The target is a 2'-5' RNA ligase family protein from an unclassified Cryobacterium.

Target sequence: MGRFVIILPLESLNVGDGFVTADWPLHVTVVPPFRTRCTAEQLREAMTAVARAREPLRITVGPDDWFGHRKDVLVSLVTDDGRIQKLHDNLLVTLRRCLVDHETLSHVGRGYRPHITATRHGRVTDGERYTLPQLALVDMATPHGDPPRVTRATVDLGGR

Starting nanobody, numbered sequentially along the chain: QVQLVESGGGLVQAGGSLRLSCAASGSIYSISEMGWYRQAPGKQREVVATSTRGGRTNYADSVKGRFTISRDNDKNTVDLQMNNLKPEDTADYYCRALVFLTERRTQFYWGQGTQVTVSS

Structure prediction before any mutation:
């Protein structure tokens, strides 16, 4: 049983890139952390199928907001004419048989709010524009008690 | 408890220079962003310059080429070098920091402000 997240990083990642929880690169989460019996290869194949139908995503950074139960996680909301929402929805459909906890995922579907969480190294600011060319599959498992989080697959939007 | 303390403001003639400094202290896990904001009388507070721990900087168009922000991550300080000052730069200048209190909890903190007056 594995645990993964699918993200659109602001700067492209390579397979094998690792980072501890405190050092996440800036990204938009597309599919929140999920548990699966599917292999990383099966997940990559599904991501590739969805990515071929898409161009790199142009986003505009919007206003700040605070997430978390205590409203103490600073995020920047993003806008893109609904294209991230469509990508999110399509990935959930394509990955349905892989998602062990599909019905219990929070912040999906209509509750999905694309955003970029501030990191201790920096954040994005209202009005900034980015092109997001890559989906990355990040391993959330803790095989030895202390993650680094590890990039297991990357897929370029537009079939690359 | 986090505290930001500014220094370096004052009166200067147009064309002159000033250097502002801000130091953060207290219970800090990390500081993500530090920046300078200013407020002239009767106007809304506006961003002047920001610097992230990772080295990214941003400047307001009105100060590009004249102001330089620099940051010391070890000392939790941020400085603003202001050159070629104009009367329009007259304002109260405020330091702001995005502070990580834990690895995920964040809060903005403001300094008390330091006044800059540029005479013609």
């Amino acid at each position: 049983m594995g645990r993964f997240v699918i993200i659109l990083p602001l700067e492209s990642l390579n397979v094998g890139d690792g980072f501890v929880t405190a050092d996440w690169p800036l990204h938009v989460t597309v599919v929140p952390p999920f548990r699966t019996r599917c292999t990383a290869e099966q997940l990559r194949e599904a991501m590739t199928a969805v990515a071929r139908a898409r161009e790199p995503l142009r986003i505009t950074v919007g206003p700040d907001d605070w997430f978390g139960h205590r409203k103490d996680v600073l995020v920047s909301l993003v806008t893109d004419d609904g294209r991230i929402q469509k990508l999110h929805d399509n990935l959930l459909v394509t990955l349905r048989r892989c998602l062990v906890d599909h019905e219990t995922l929070s912040h999906v579907g209509r509750g999905y709010r694309p955003h970029i969480t501030a990191t201790r190294h920096g954040r994005v600011t209202d009005g900034e524009r980015y092109t997001l060319p890559q989906l990355a599959l990040v391993d959330m498992a803790t095989p030895h008690g202390d993650p680094p989080r590890v990039t297991r697959a990357t897929v370029d939007l537009g079939g690359r | 408890q986090v505290q930001l303390v500014e220094s370096g403001g004052g009166l200067v003639q147009a064309g002159g220079s000033l250097r502002l400094s801000c130091a953060a202290s207290g219970s800090i896990y990390s500081i993500s962003e530090m920046g300078w904001y200013r407020q002239a009388p009767g106007k809304q507070r506006e961003v002047v310059a920001t610097s992230t721990r990772g080295g990214r900087t941003n400047y307001a168009d009105s100060v590009k080429g004249r102001f330089t922000i620099s940051r010391d991550n070890d000392k939790n300080t941020v400085d603003l070098q202001m050159n070629n000052l104009k009367p329009e730069d007259t304002a109260d200048y405020y330091c702001r920091a995005l502070v990580f209190l834990t690895e995920r909890r964040t809060q903005f903190y403001w300094g008390q402000g330091t006044q800059v007056t540029v005479s013609s």

All structures and all effects of sequence changes described here are computational predictions, not measurements.

Round 1 makes I28T, T106A and F108D in the nanobody, and together they are predicted to improve binding. In CDR3, Ala106 gives up the threonine's hydrogen bonds to the target backbone at Asp72 and Leu74, but keeps the main-chain bond to Asp72 and meets target Trp66. Asp108 still touches Trp66, though not Leu74, while position 28 in CDR1 has no steady contact either way. The pose shifts and binder Arg96 gains a salt bridge to target Asp64, so the benefit may come from reseating. This design becomes the reference, the best so far and the base for further substitutions.

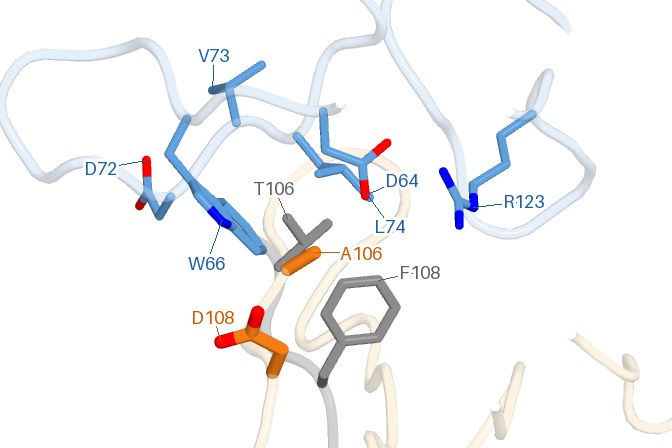
T106A and F108D near target Trp66, Asp72 and Leu74, with old side chains gray, new ones orange and target residues blue. In every panel, a dashed line is a polar contact in that particular model; the text counts only contacts that most of the models share.

Round 2 tries L98Y and Q107N in CDR3, with a large predicted loss. In the reference, Leu98 rests against target Leu74 and Gln107 only grazes target Trp66. The variant cannot be placed reliably. A bulkier, more polar ring may fit poorly where two leucines met, although the substitutions are not separated.

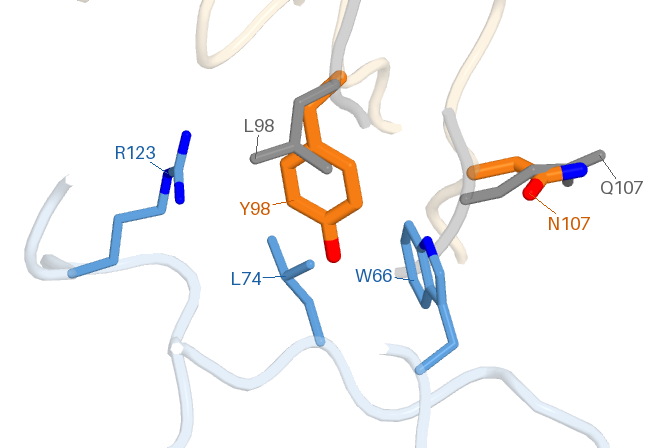
L98Y and Q107N laid onto the reference pose, near target Trp66, Leu74 and Arg123.

Round 3 pairs R96H with L101I and is predicted to impair binding severely. Binder Leu101 makes only slight contact with target Arg120, whereas Arg96 forms the salt bridge to target Asp64, despite lying near the like-charged target Arg123. A shorter, mostly neutral histidine would probably lose that bridge, but there is no dependable pose to confirm it.

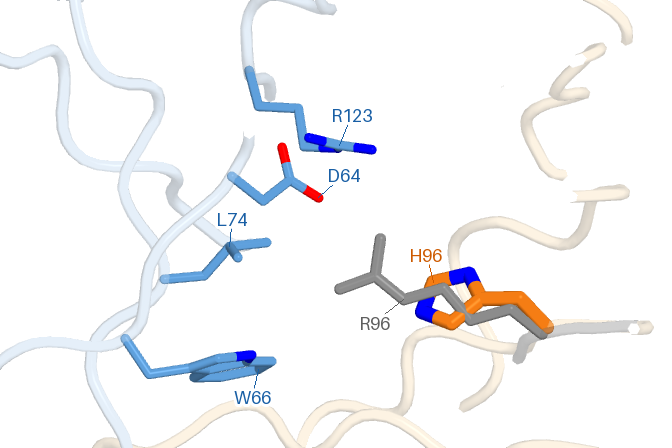
R96H overlaid on the reference pose, with target Asp64, Trp66 and Arg123.

Round 4 combines N58D with L101I, and the predicted effect is strongly negative. Asn58 in CDR2 lies against target Thr125, and an aspartate might be repelled by the target's nearby Asp126 and Glu128. The variant's placement is uncertain, however, and L101I, shared with round 3, could contribute to both losses.

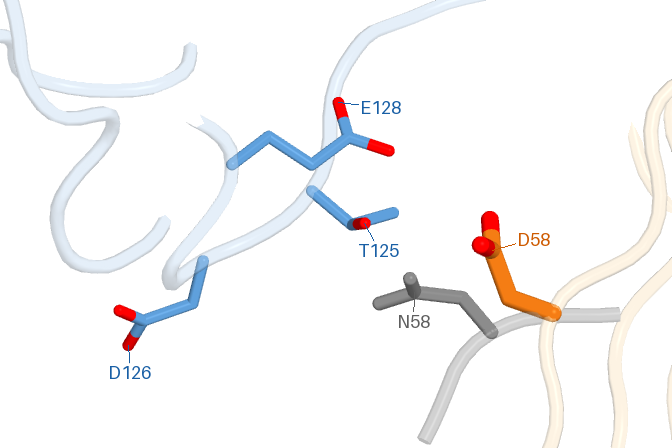
N58D beside target Thr125, Asp126 and Glu128.

Round 5 introduces S32G and N58H, for a predicted gain. His58 keeps the contact with target Thr125 without adding negative charge. Gly32 in CDR1 brushes target Arg120, where the serine had no steady partner. The pose shifts again: binder Glu33 and Thr52 settle against target Arg123 and Gly122, and the backbone of binder Tyr29 bonds to Arg120. The salt bridge from binder Arg96 is among the contacts lost, so it appears dispensable. Both substitutions enter the reference.

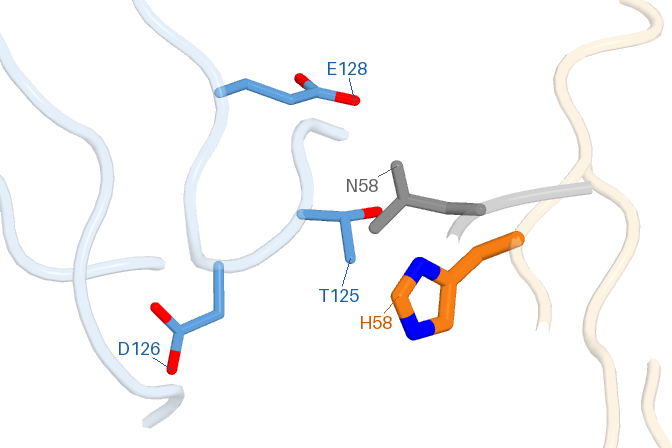
N58H beside target Thr125, Asp126 and Glu128.

With F100P and R104L, round 6 is expected to give a much weaker binder. Phe100 in CDR3 lies across target Ala118, Thr119 and Arg120, while binder Arg104 only skims the target. Proline would remove the broad aromatic face and constrain the loop backbone. That is a plausible cause, though the variant has no reliable pose and R104L may share the blame.

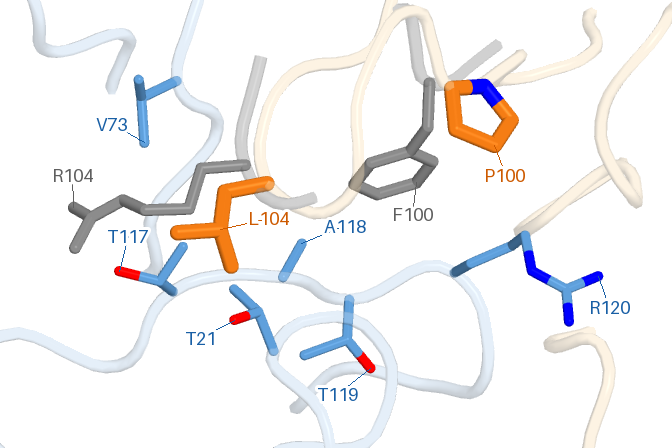
F100P and R104L laid onto the reference pose, near target Val73, Ala118, Thr119 and Arg120.

Round 7 makes L101Y and D108Y, which are predicted to improve binding. Where Leu101 had no steady contact, Tyr101 lies against target Asp72 and hydrogen-bonds to it. Where Asp108 only grazed target Trp66, Tyr108 covers both Trp66 and Leu74 and hydrogen-bonds to target Arg123. Tyrosine seems to suit both sites because it offers a ring for packing and a hydroxyl for a charged neighbour. Elsewhere, binder Arg56 reaches target Leu26, and binder Tyr29 loses its backbone bond. Both tyrosines are carried forward in the new reference.

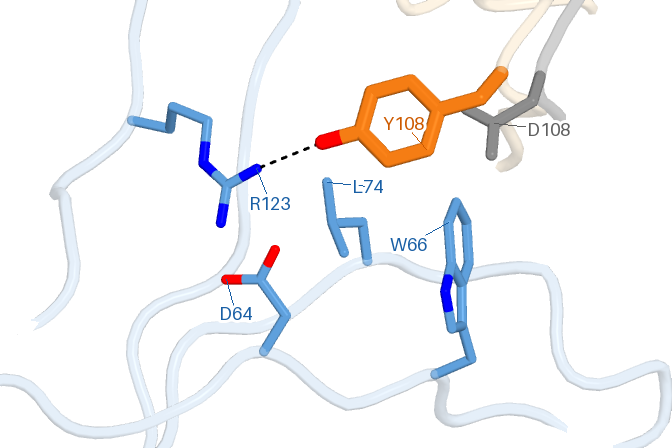
D108Y among target Asp64, Trp66, Leu74 and Arg123.

Round 8 tests G32S and H58Y and brings a large predicted loss. Ser32 adds a hydrogen bond to the backbone of target Thr119 and presses on target Arg120, but binder Arg53 loses its own contact with that arginine. Tyr58 no longer holds target Thr125, and binder Arg56 leaves target Leu26. The added CDR1 contacts may come at the expense of CDR2's fit.

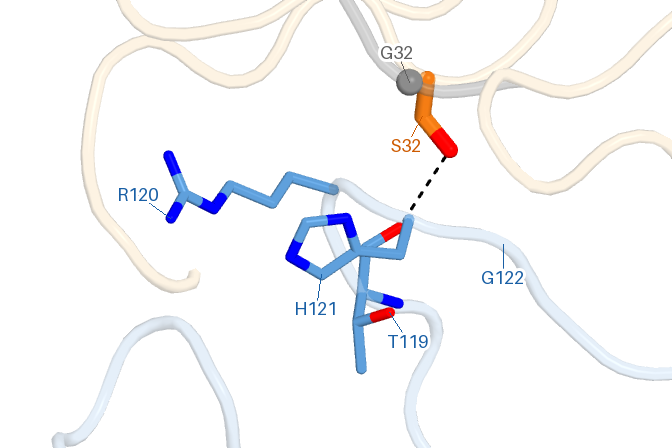
G32S next to target Thr119, Arg120, His121 and Gly122.

In round 9, E33Y, T52I and H58Q are predicted to impair binding greatly. The original residues sit against target Arg123, Gly122 and Thr125, respectively, so all three substitutions fall along one target loop. No trustworthy pose emerges. Extra bulk close to that loop, or removal of the negative charge beside Arg123, could be responsible.

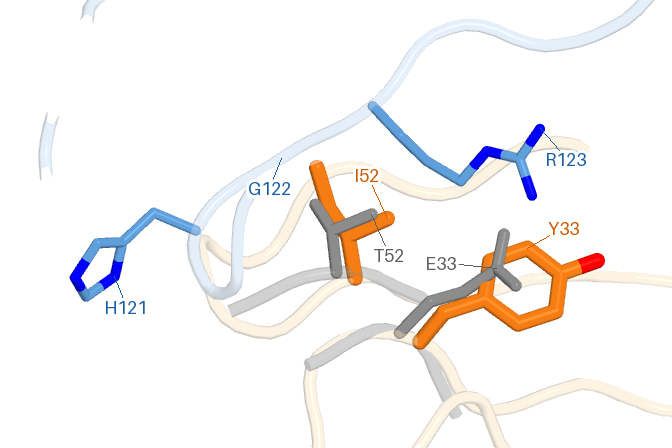
T52I and E33Y by target His121, Gly122 and Arg123.

Round 10 makes I31L, L98W and R104K, and the predicted effect is sharply negative. Binder positions 31 and 104 remain marginal contacts. Trp98 still meets target Leu74, but binder Tyr108 loses both its contact with Leu74 and its hydrogen bond to target Arg123. This suggests that the large indole crowds the tyrosine off a patch they share.

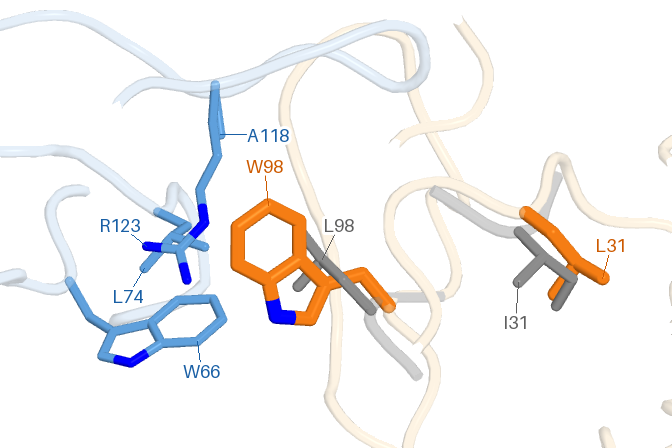
L98W and I31L with target Trp66, Leu74, Ala118 and Arg123.

Round 11 combines G32S, H58Y and Y108F, giving a predicted loss. Phe108 keeps the ring contacts with target Trp66 and Leu74 but has no hydroxyl for target Arg123. Ser32 again bonds to the target backbone while binder Arg53 lets go of target Arg120. Tyr58 stays on target Thr125 this time, which may be why the loss is milder than in round 8.

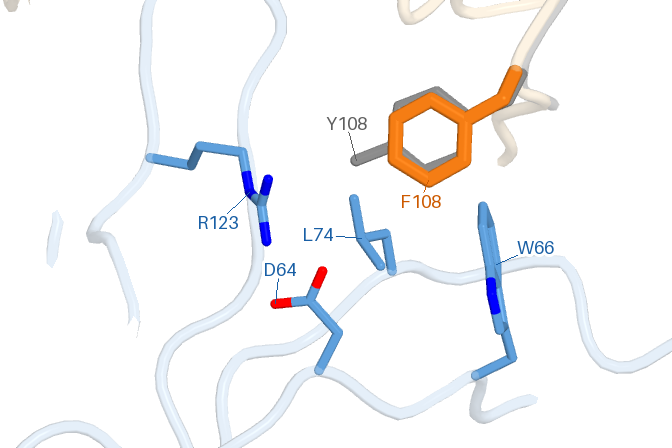
Y108F among target Asp64, Trp66, Leu74 and Arg123.

Round 12, with G32R, L98T and R104K, is expected to yield a far weaker binder. Arg32 would put a long, positive side chain near target Arg120, and Thr98 would offer target Leu74 less hydrophobic surface than leucine does. Both explanations are inferred from the reference, since the variant cannot be positioned with confidence.

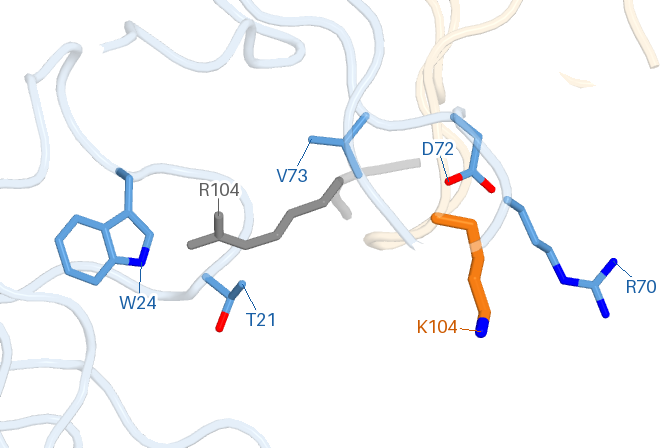
R104K overlaid on the reference pose, near target Thr21, Asp72 and Val73.

Round 13 tries S30I and E103G, and the predicted loss is large. Binder Ser30 only brushes target Arg120, whereas Glu103 rests on target Thr21 and Ala22. Glycine would remove that side chain and could loosen CDR3, but the variant's pose is too uncertain to identify the cause.

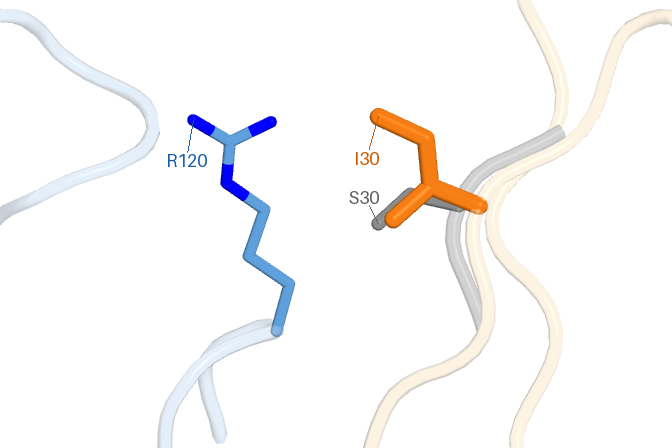
S30I laid onto the reference pose beside target Arg120.

Round 14 brings together F100M, Y101L and R104K, which are predicted to impair binding. Met100 retains target Thr119 and Arg120 but misses Ala118, and Leu101 gives up the tyrosine's hold on target Asp72. Lys104 stays peripheral. Binder Arg105 gains a salt bridge to Asp72, apparently too little to make up for the two aromatic rings.

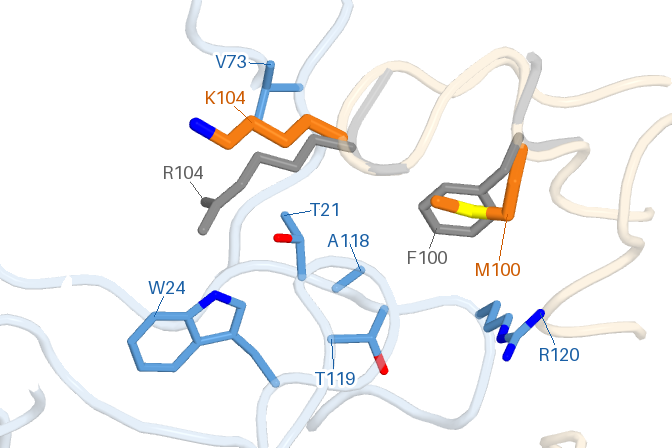
F100M and R104K near target Val73, Ala118, Thr119 and Arg120.

For round 15, the substitutions are E33L, T52Y and A106V, and their predicted effect is strongly negative. In the reference, Glu33 and Thr52 meet target Arg123 and Gly122, and Ala106 pairs its backbone with that of target Asp72. The variant finds no convincing placement. As in round 9, it removes the acid at 33 and enlarges 52, which points to a tight fit there, although the branched Val106 could also interfere.

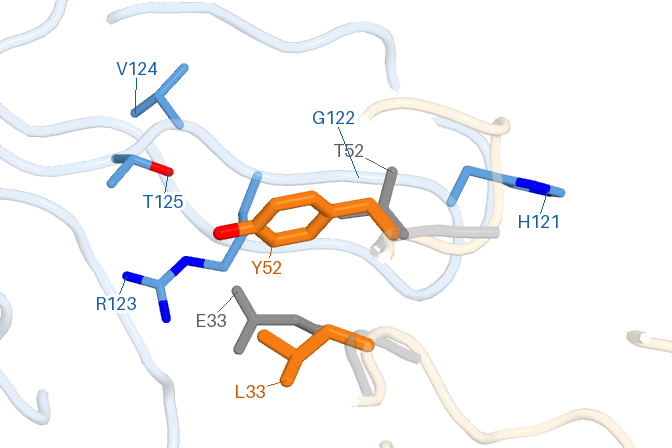
T52Y and E33L overlaid on the reference pose, along target His121 to Thr125.

Round 16 makes G32S and Y108F, and the result is expected to be a weaker binder. Phe108 touches target Trp66 but loses Leu74 and the hydrogen bond to Arg123. Ser32 bonds to the target backbone at Thr119 and Arg120, and once more binder Arg53 comes away from Arg120. Compared with round 11, this shows that a predicted loss occurs even with His58 intact, but it does not separate the other two substitutions.

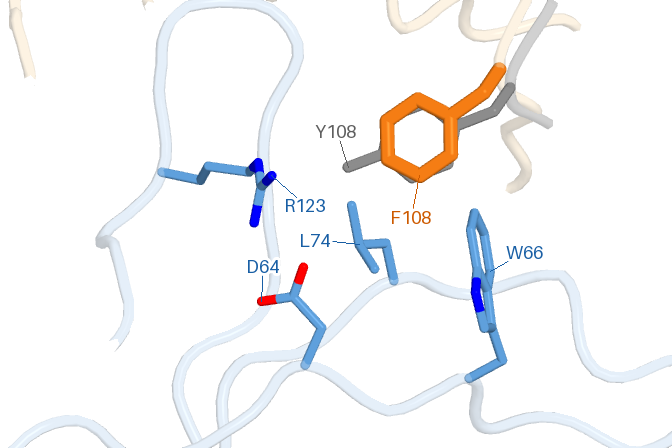
Y108F shown with target Trp66, Leu74 and Arg123.

Round 17 pairs R53G with Y101L, for a predicted loss. Gly53 only grazes target Arg120 and His121, against which the long arginine side chain lay, and Leu101 again fails to engage target Asp72. Binder Glu33, Arg56 and Tyr108 also shed contacts. New interactions from binder Ser30 to Arg120 and from binder Arg105 to Asp72 do not appear to compensate.

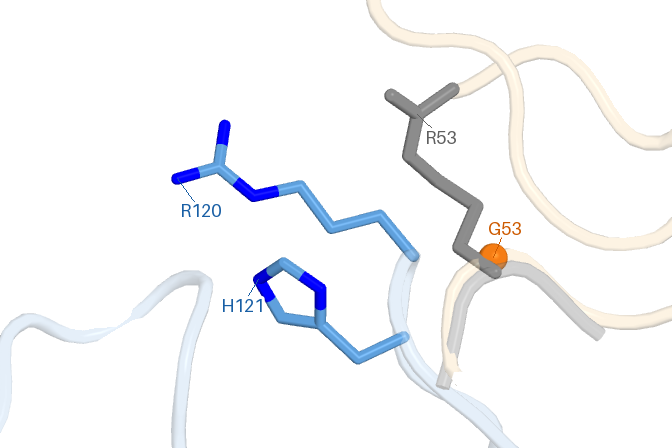
R53G beside target Arg120 and His121.

The best design overall is the reference from round 7, which differs from the start by I28T, S32G, N58H, L101Y, T106A and F108Y. Its interface is modelled with confidence, and it is expected to be a much stronger binder than the starting nanobody.

Final sequence: QVQLVESGGGLVQAGGSLRLSCAASGSTYSIGEMGWYRQAPGKQREVVATSTRGGRTHYADSVKGRFTISRDNDKNTVDLQMNNLKPEDTADYYCRALVFYTERRAQYYWGQGTQVTVSS

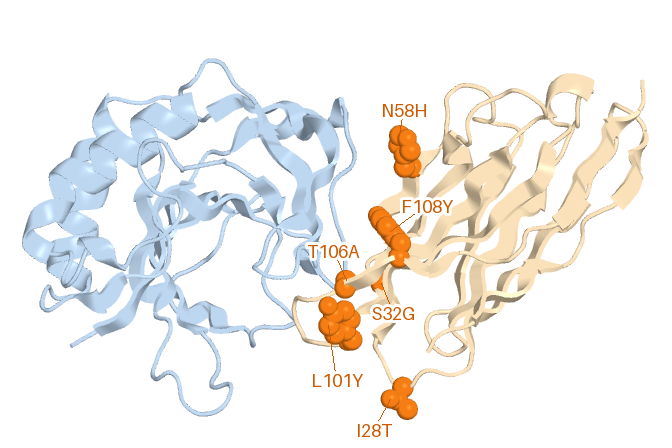
The whole final complex, with the target pale blue, the binder pale orange and side chains that differ from the start as orange spheres.

The predictions favor a binder that holds both the target's strand residues Trp66, Asp72 and Leu74 and its loop from Ala118 to Thr125. On the strands, they favor tyrosines that pack and hydrogen-bond at once: binder Tyr101 at Asp72, and binder Tyr108 over Trp66 and Leu74 with a bond to target Arg123. Alongside these go a medium-sized hydrophobic residue, Leu98, and a main-chain bond from Ala106. Along the target loop, the preferred binder residues are an aromatic Phe100, a minimal Gly32, an acidic Glu33, a compact Thr52, a long Arg53 and His58. The binder's Gly54 backbone bonds to target His121, its Arg56 reaches target Leu26 and Tyr130, and its Glu103 covers target Thr21 and Ala22.

The predictions disfavor aromatic residues or threonine at binder position 98, replacing the ring at 100 or 101, dropping the hydroxyl at 108, serine or arginine at 32, and added bulk at 52 together with loss of the acid at 33. An extra polar contact is a poor guide by itself, since the Ser32 hydrogen bonds and the Arg105 salt bridge repeatedly accompany predicted losses. Every round changes several residues, so these preferences are best supported as a combination and are less certain position by position.